A binder for this site on TusB, a sulfurtransferase complex subunit from Photobacterium, faces two kinds of chemistry side by side. A helix exposes aromatic and aliphatic side chains, while a neighbouring strand offers backbone hydrogen bonds amid polar and charged groups. The binder here is a nanobody. All structures are computer models, and all effects on binding are predicted from them rather than measured.

Target sequence: MLHIFTRSPFQSQAFSDAAAIISKNDSILLIQDAVIAATVEKSPIFQFHDAGVKIYLLAEDIVARGLQGKLRVDVNVVDYKGFVGLTVDNEAQMKWA

Starting nanobody: QVQLQESGGGLVQPGGSLRLSCAASGRISGVFLMSWFRQAPGKEREFVAVAVFERGRTFYADSVQGRFTVSRDDAKNTVYLQMNSLKPEDTAVYYCAILAEENSGIFRTYWGQGTQVTVSA

The predicted pose of the binder on its target:
């Protein structure tokens, strides 16, 4: 399953709520303000990264927020082609706002 | 249930144009993406274009950039692919795909049946 996050960890409890549901075979996609989660220390996404969950983020949303070079987690950066590919490869998706 | 129907395919000479339509029927809510893919005989299906509903943004594969334009009519739940300056390499079955909300917070990708585009050399 693909889990899509759209809100900043400073504005939402979505990452904490998702921790009970996300398994290591799932993937995470950060878009919009959720890309901020990859730029902060002690980010809630570290628990998923450490568990081996594949984490992606949309390059356009990093650029739009001036966060180039600020990533603190080893994540997979994708463009919109990669985003659409993820939605095709995962029949079911959950969107966390 | 959501059902997708592509139309507008056909035979065209190199340099010609076609306009594909993808009409969604059934109750649709929470559309997030509408995309076009294509598959030529003996090749894997490849991304062509996407319309992102939230911000009205569009993105294209490099091979079609500047020649193809995706647009949408939200009132009709329809997405279009305007294909200009067509080349024999564009010959393929074109598929519409939609990412839409099935249940509270759960989204699924729905596929159309495809429409054939043939560009004669």
């Amino acid at each position: 399953m693909l889990h899509i996050f759209t809100r900043s960890p400073f504005q939402s409890q979505a990452f904490s709520d998702a921790a009970a549901i996300i398994s290591k075979n799932d993937s995470i996609l950060l878009i919009q303000d959720a890309v901020i989660a990859a730029t902060v220390e002690k980010s809630p996404i570290f628990q998923f990264h450490d568990a081996g969950v594949k984490i992606y983020l949309l390059a356009e949303d990093i650029v739009a927020r001036g966060l180039q070079g600020k990533l603190r987690v080893d994540v997979n950066v994708v463009d919109y082609k990669g985003f659409v590919g993820l939605t095709v490869d995962n029949e079911a998706q959950m969107k966390w706002a | 249930q959501v059902q997708l129907q592509e139309s507008g395919g056909g035979l065209v000479q190199p340099g010609g144009s076609l306009r594909l339509s993808c009409a969604a029927s059934g109750r649709i809510s929470g559309v997030f993406l509408m995309s076009w893919f294509r598959q030529a005989p003996g090749k894997e299906r490849e991304f062509v274009a996407v319309a992102v509903f939230e911000r009205g943004r569009t993105f294209y594969a490099d091979s079609v950039q500047g020649r193809f334009t995706v647009s949408r009519d939200d009132a009709k739940n329809t997405v279009y692919l305007q294909m200009n300056s067509l080349k024999p390499e564009d010959t393929a079955v074109y598929y519409c795909a939609i990412l839409a909300e099935e249940n509270s917070g759960i989204f699924r990708t729905y596929w159309g049946q495809g429409t054939q585009v043939t560009v004669s050399a």

Residues are numbered sequentially along each chain, not by an antibody scheme. Initially, the nanobody's CDR1, CDR2 and framework cover the target helix from Tyr80 to Val88, while CDR3 pairs with the target strand at Gln93 and Lys95.

## Mutant 1: G105T and F107Q

Both replacements lie in CDR3. Gly105 makes a backbone hydrogen bond with target Lys95, while Phe107 makes one with target Gln93 and rests against Lys95.

The mutant is predicted to bind much more tightly and becomes the best design so far. The backbone bonds persist, Thr105 touches target Met94, and Gln107 adds a hydrogen bond to Gln93. Binder Glu101 also gains a salt bridge with Lys95. A better polar match to the strand probably helps, though neither replacement can be credited alone.

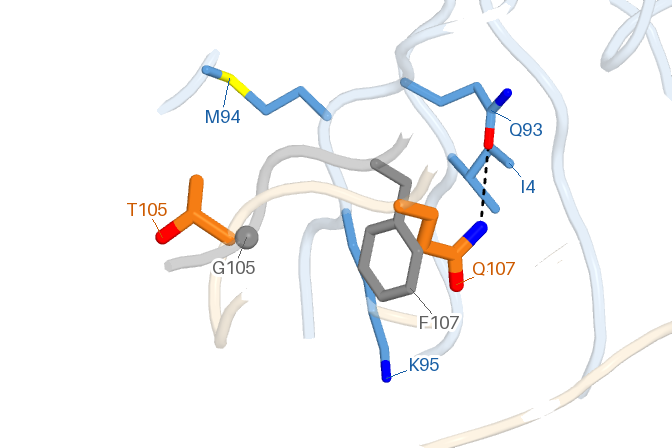
G105T and F107Q, with old side chains gray, new ones orange, and target Ile4, Gln93, Met94 and Lys95 blue. The close-ups each come from a single predicted structure, whose polar contacts are dashed; only those that persist from model to model count as bonds in the text.

## Mutant 2: L33F and I106M

Leu33 in CDR1 lies against target Tyr80 and Phe83, and Ile106 in CDR3 against target Met94.

Predicted binding is tighter, so both replacements are carried forward. Phe33 covers target Phe83, Val84 and Thr87, while Met106 reaches target Met1, Ala92 and Gln93 as well as Met94. The broad ring and the long, flexible methionine seem to fill space that the branched residues leave open.

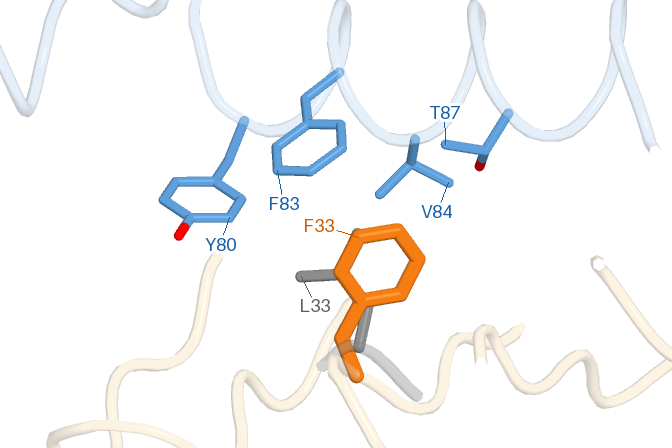
L33F beside target Tyr80, Phe83, Val84 and Thr87.

## Mutant 3: R57P and L99R

In the best design so far, Arg57 of CDR2 hydrogen-bonds to target Tyr80, and Leu99 of CDR3 touches target Thr87.

This pair is predicted to bind much more weakly and is dropped. No reliable model of the complex emerges, so contacts cannot explain the result. Proline may distort CDR2, or arginine may bring an unpaired charge into a largely nonpolar spot.

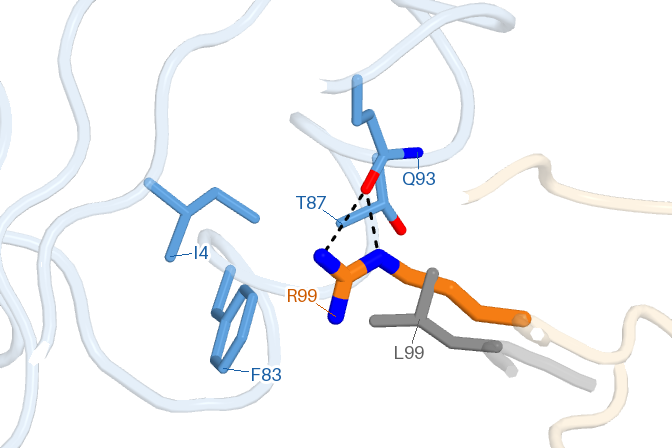
L99R with target Ile4, Phe83, Thr87 and Gln93.

## Mutant 4: Q107K and R108K

Lysine replaces two CDR3 neighbours. Gln107 holds target Gln93 through backbone and side chain, whereas Arg108 only grazes target Glu91, Ala92 and Gln93.

Much weaker binding is predicted, and neither lysine is kept. The nanobody cannot be placed on the target with confidence. Losing the glutamine amide, which both donates and accepts hydrogen bonds, is one possible cause.

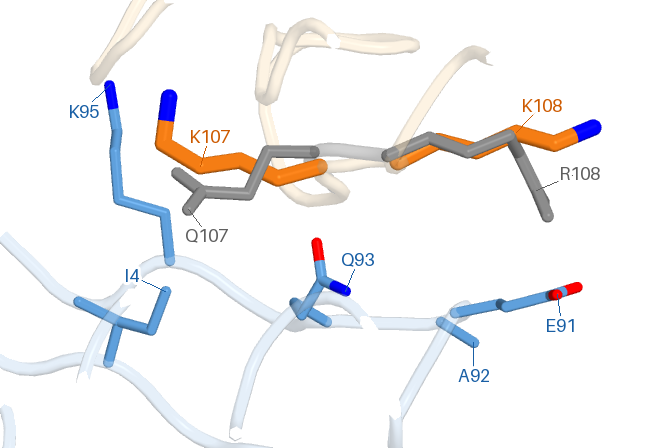
Q107K and R108K near target Glu91, Ala92, Gln93 and Lys95.

## Mutant 5: F59I and S104D

Phe59 in CDR2 leans on target Tyr80, while Ser104 in CDR3 has no lasting contact with TusB.

Predicted binding is essentially unchanged, and the best design so far stands. Ile59 still meets Tyr80, suggesting that this contact does not require a ring. Asp104 only brushes target Lys95, forming no salt bridge despite their opposite charges.

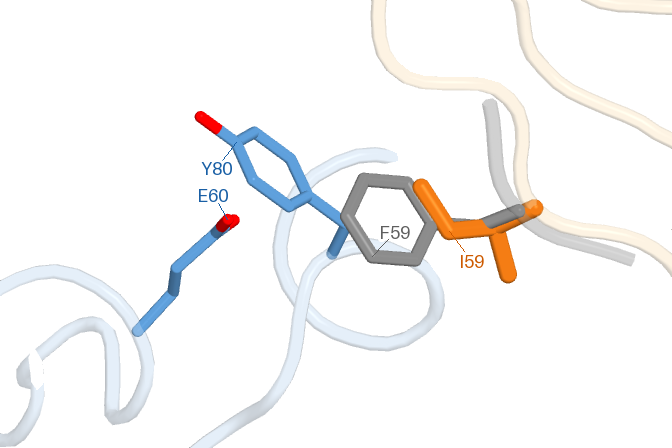
F59I beside target Glu60 and Tyr80.

## Mutant 6: F33P and V52I

The binder's Phe33 covers target Phe83, Val84 and Thr87, and Val52 in CDR2 touches target Tyr80.

The mutant is predicted to bind more weakly and is set aside. Pro33 keeps Phe83 and Val84 but loses Thr87, while Ile52 stays on Tyr80. Binder Phe47 also leaves Val84, and new contacts from binder Val50 and Arg55 to Tyr80 do not compensate. Proline's small surface and constrained backbone may be responsible, although isoleucine could contribute.

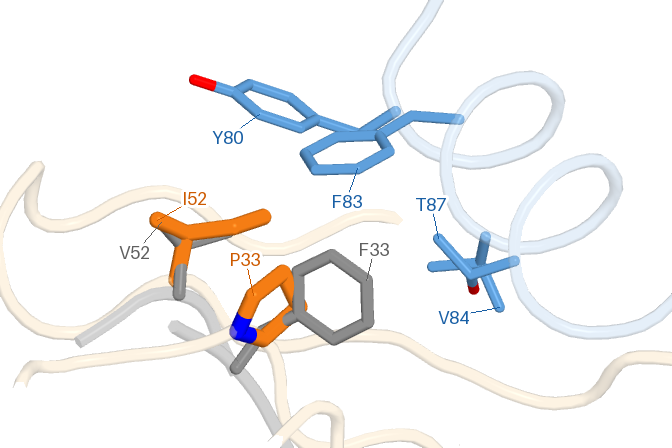
F33P and V52I along target Tyr80, Phe83, Val84 and Thr87.

## Mutant 7: V52I and R108Y

Binder Val52, which sits against target Tyr80, again becomes isoleucine. Tyrosine replaces binder Arg108, at the fringe of target Glu91, Ala92 and Gln93.

The prediction is for much weaker binding, so both are discarded. There is no dependable pose to interpret. Both mutants carrying Ile52 fare poorly, as do both lacking Arg108, but neither change is tested alone.

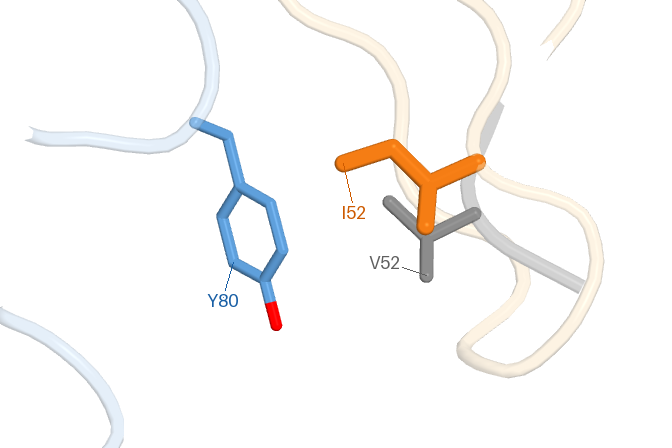
V52I next to target Tyr80.

## Mutant 8: F33L and M106L

Leucine replaces binder Phe33, which contacts target Phe83, Val84 and Thr87, and binder Met106, which contacts target Met1, Ala92, Gln93 and Met94.

With these leucines the nanobody is predicted to bind more weakly, so Phe33 and Met106 stay. Leu33 returns to target Tyr80 and Phe83, and Leu106 reaches only Met94. This nearly reverses mutant 2, supporting the idea that reach matters as well as hydrophobicity.

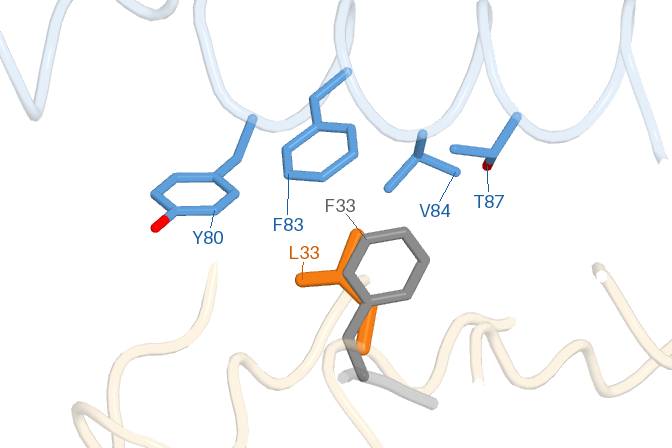
F33L facing target Tyr80, Phe83, Val84 and Thr87.

## Mutant 9: F32W and L99V

Phe32 in CDR1, now touching target Lys95, gets a larger ring system. Leu99 in CDR3, against target Thr87, gets shorter.

The result is predicted to bind more tightly and is the new best design so far. Trp32 spans target Ile31, Phe83 and Lys95, and Val99 retains Thr87. Binder Phe33 adds target Tyr80, while binder Glu101 and Gln107 settle against Lys95. The indole plausibly links the helix and strand surfaces, perhaps with valine making room, but their contributions cannot be separated.

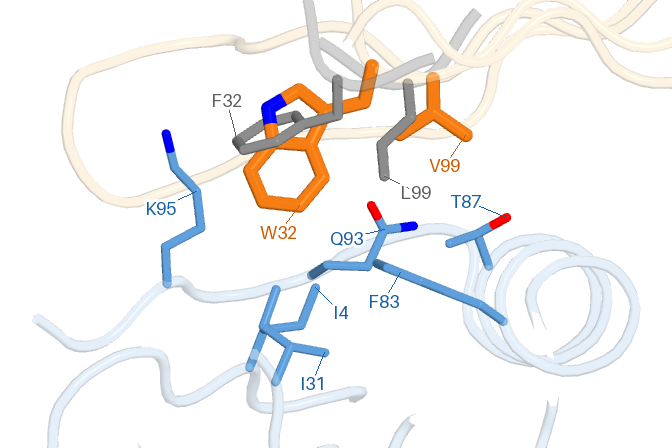
F32W and L99V among target Ile31, Phe83, Thr87 and Lys95.

## Mutant 10: F33Y and R57M

Binder Phe33 now lies across target Tyr80, Phe83, Val84 and Thr87, and binder Arg57 forms a salt bridge with target Glu60.

Binding is predicted to weaken, and the mutant is not kept. Tyr33 hydrogen-bonds to Thr87 but gives up Tyr80 and Phe83. Met57 touches Tyr80 and cannot form the salt bridge, though binder Arg55 gains one with target Asp61. Accommodating the hydroxyl may pull the ring away from its aromatic partners.

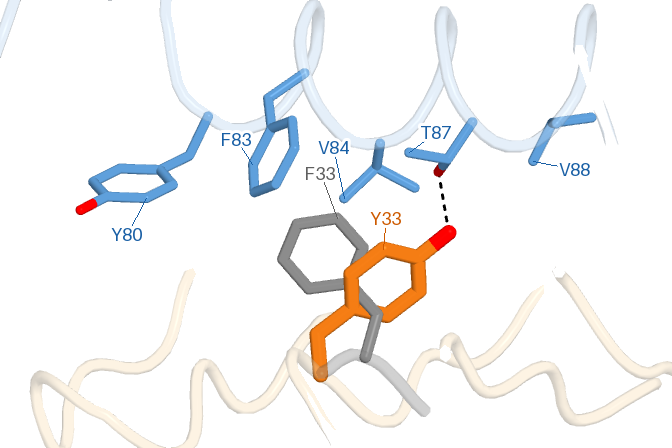
F33Y with target Tyr80, Phe83, Val84, Thr87 and Val88.

## Mutant 11: F33Y and T109S

Tyrosine again replaces binder Phe33 over the target helix, now alongside a change in CDR3. There, Thr109 hydrogen-bonds to target Gln93 and the backbone of target Thr87, and meets target Glu91 through packing and a backbone bond.

This combination is predicted to bind much more weakly and is rejected. Ser109 keeps the Glu91 backbone bond but trades Thr87 and Gln93 for target Val88. Tyr33 gains hydrogen bonds to the helix while losing target Tyr80. Threonine's methyl group may orient its hydroxyl between helix and strand, although the tyrosine could share the blame.

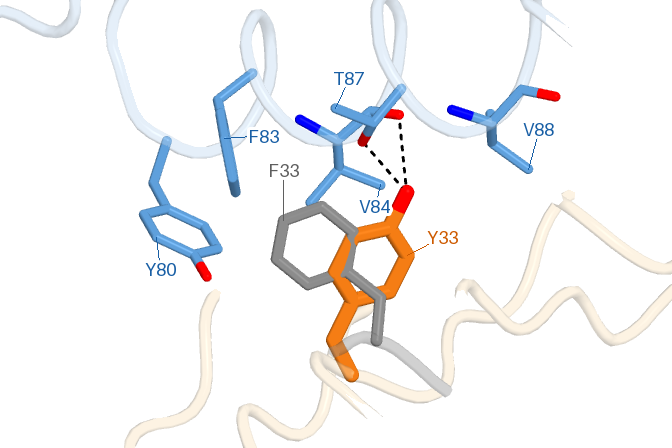
F33Y near target Tyr80, Phe83, Val84, Thr87 and Val88.

## Mutant 12: F59W and T105L

Both binder side chains grow. Phe59 touches target Tyr80, and Thr105 pairs its backbone with that of target Lys95.

Weaker predicted binding leaves the best design so far in place. Trp59 adds target Glu60 and Leu105 adds target Met94, while binder Glu101 loses its packing against Lys95. The contacts do not clearly explain the outcome, a reminder that touching more surface need not help.

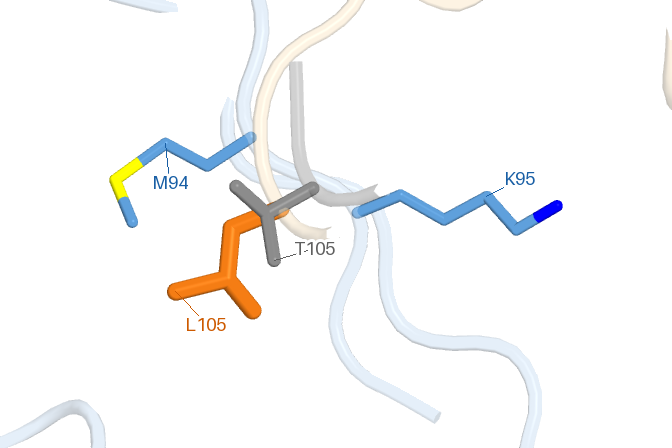
T105L beside target Met94 and Lys95.

## Mutant 13: V52A and M106L

Binder Val52 rests on target Tyr80, and binder Met106 extends across target Met1, Gln93 and Met94.

The mutant is predicted to bind more weakly, and neither replacement is retained. Ala52 hardly reaches Tyr80, and Leu106 only skims target Gln93 and Lys95. Both side chains are shorter than those they replace, so lost nonpolar contact is a likely cause.

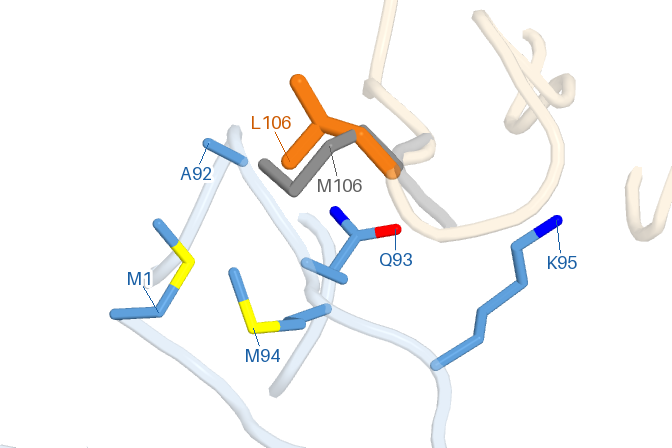
M106L with target Met1, Ala92, Gln93, Met94 and Lys95.

## Mutant 14: F33Y and S104N

These replacements alter binder Phe33, on target Tyr80, Phe83, Val84 and Thr87, and binder Ser104, now in marginal contact with target Lys95.

The models predict weaker binding, so the pair is dropped. Asn104 remains peripheral, while Tyr33 hydrogen-bonds to Thr87 and loses Tyr80 and Phe83. Tyrosine has now lost ground with three different partners, which suggests that the hydroxyl is unwelcome even when it finds a hydrogen bond.

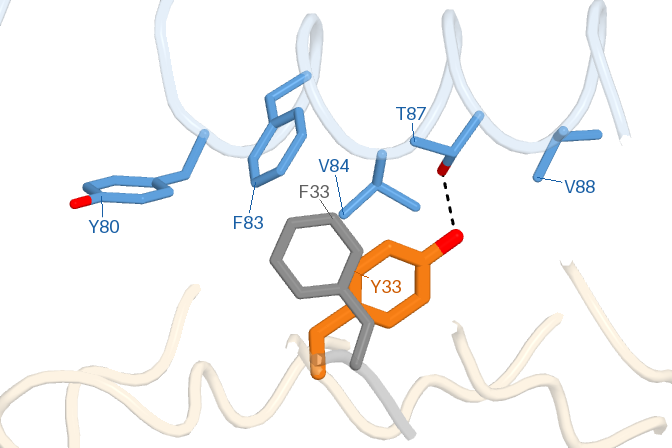
F33Y against target Tyr80, Phe83, Val84, Thr87 and Val88.

## Mutant 15: R57Q and F59L

Both positions belong to CDR2, where Arg57 pairs with the charge of target Glu60 and Phe59 contacts target Tyr80.

The mutant is predicted to bind about as tightly as the best design so far, which is retained. Gln57 loses the salt bridge and only grazes Tyr80, while Leu59 maintains its contact there. The bridge apparently contributes little, perhaps because water competes for both charges.

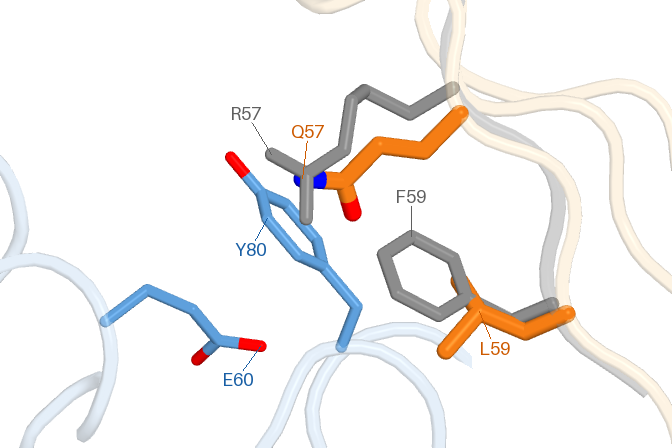
R57Q and F59L near target Glu60 and Tyr80.

## Mutant 16: F59W and T105F

Tryptophan again replaces binder Phe59 beside target Tyr80. Binder Thr105, backbone-bonded to target Lys95, becomes phenylalanine.

Predicted binding weakens, and neither change is carried forward. Both contacts survive, so they offer no explanation. As in mutant 12, the cost could come from bulk at binder position 59 or from losing threonine, whose branching favors an extended backbone.

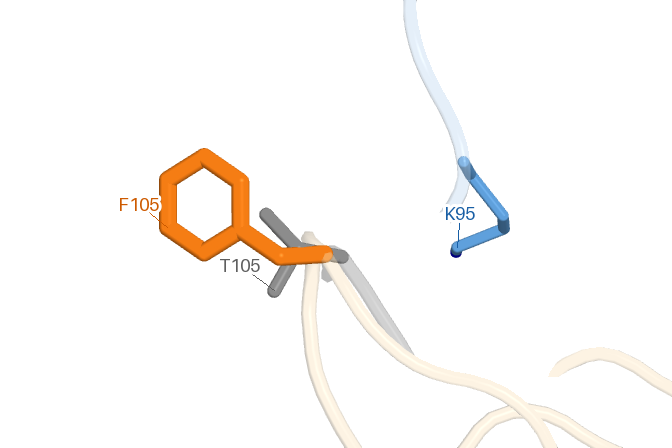
T105F next to target Lys95.

## Mutant 17: F33V and N103Q

Binder Phe33 spans target Tyr80, Phe83, Val84 and Thr87, whereas Asn103 in CDR3 scarcely meets target Lys95.

This mutant is predicted to bind much more weakly and is discarded. Val33 reaches only Phe83, and Gln103 has no persistent contact. Binder Trp32 and Glu101 both lose Lys95, salt bridge included. Valine probably leaves a gap over the helix, which may shift the surrounding interface.

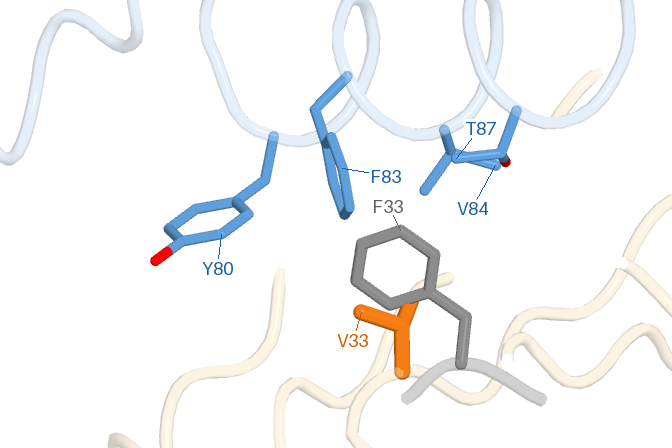
F33V opposite target Tyr80, Phe83, Val84 and Thr87.

## What this target wants from a binder

The best design overall is mutant 9, which carries F32W, L33F, L99V, G105T, I106M and F107Q. Its interface is modelled with confidence, and it is predicted to bind much more tightly than the starting nanobody.

Final sequence: QVQLQESGGGLVQPGGSLRLSCAASGRISGVWFMSWFRQAPGKEREFVAVAVFERGRTFYADSVQGRFTVSRDDAKNTVYLQMNSLKPEDTAVYYCAIVAEENSTMQRTYWGQGTQVTVSA

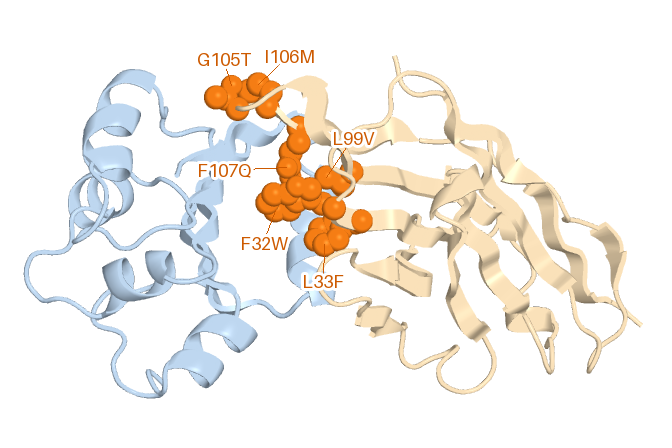
The final complex, with TusB pale blue, the nanobody pale orange, and side chains that differ from the start as orange spheres.

Over the target helix, the predictions favor broad aromatic side chains: binder Phe33 across target Tyr80, Phe83, Val84 and Thr87, and binder Trp32 reaching from target Ile31 and Phe83 to Lys95. The binder's Phe37, Phe47, Val50, Val52, Val99 and Trp111 complete this nonpolar cover.

Along the target strand, they favor backbone pairing through binder Thr105, Gln107 and Thr109, with the latter two also hydrogen-bonding to target Gln93. The binder's flexible Met106 covers target Met1 and Met94, and its Glu101 complements target Lys95.

Binder positions 57 and 59 appear more tolerant, accepting glutamine and a medium-sized aliphatic residue, respectively. The predictions disfavor tyrosine or smaller residues at 33, leucine at 106, serine at 109, and tryptophan at 59 combined with a bulky 105. They also argue against Pro57 with Arg99, lysines at 107 and 108, and alanine or isoleucine at 52. Because every mutant changes two residues, these warnings are firmest where a pattern recurs with different partners, as it does at position 33.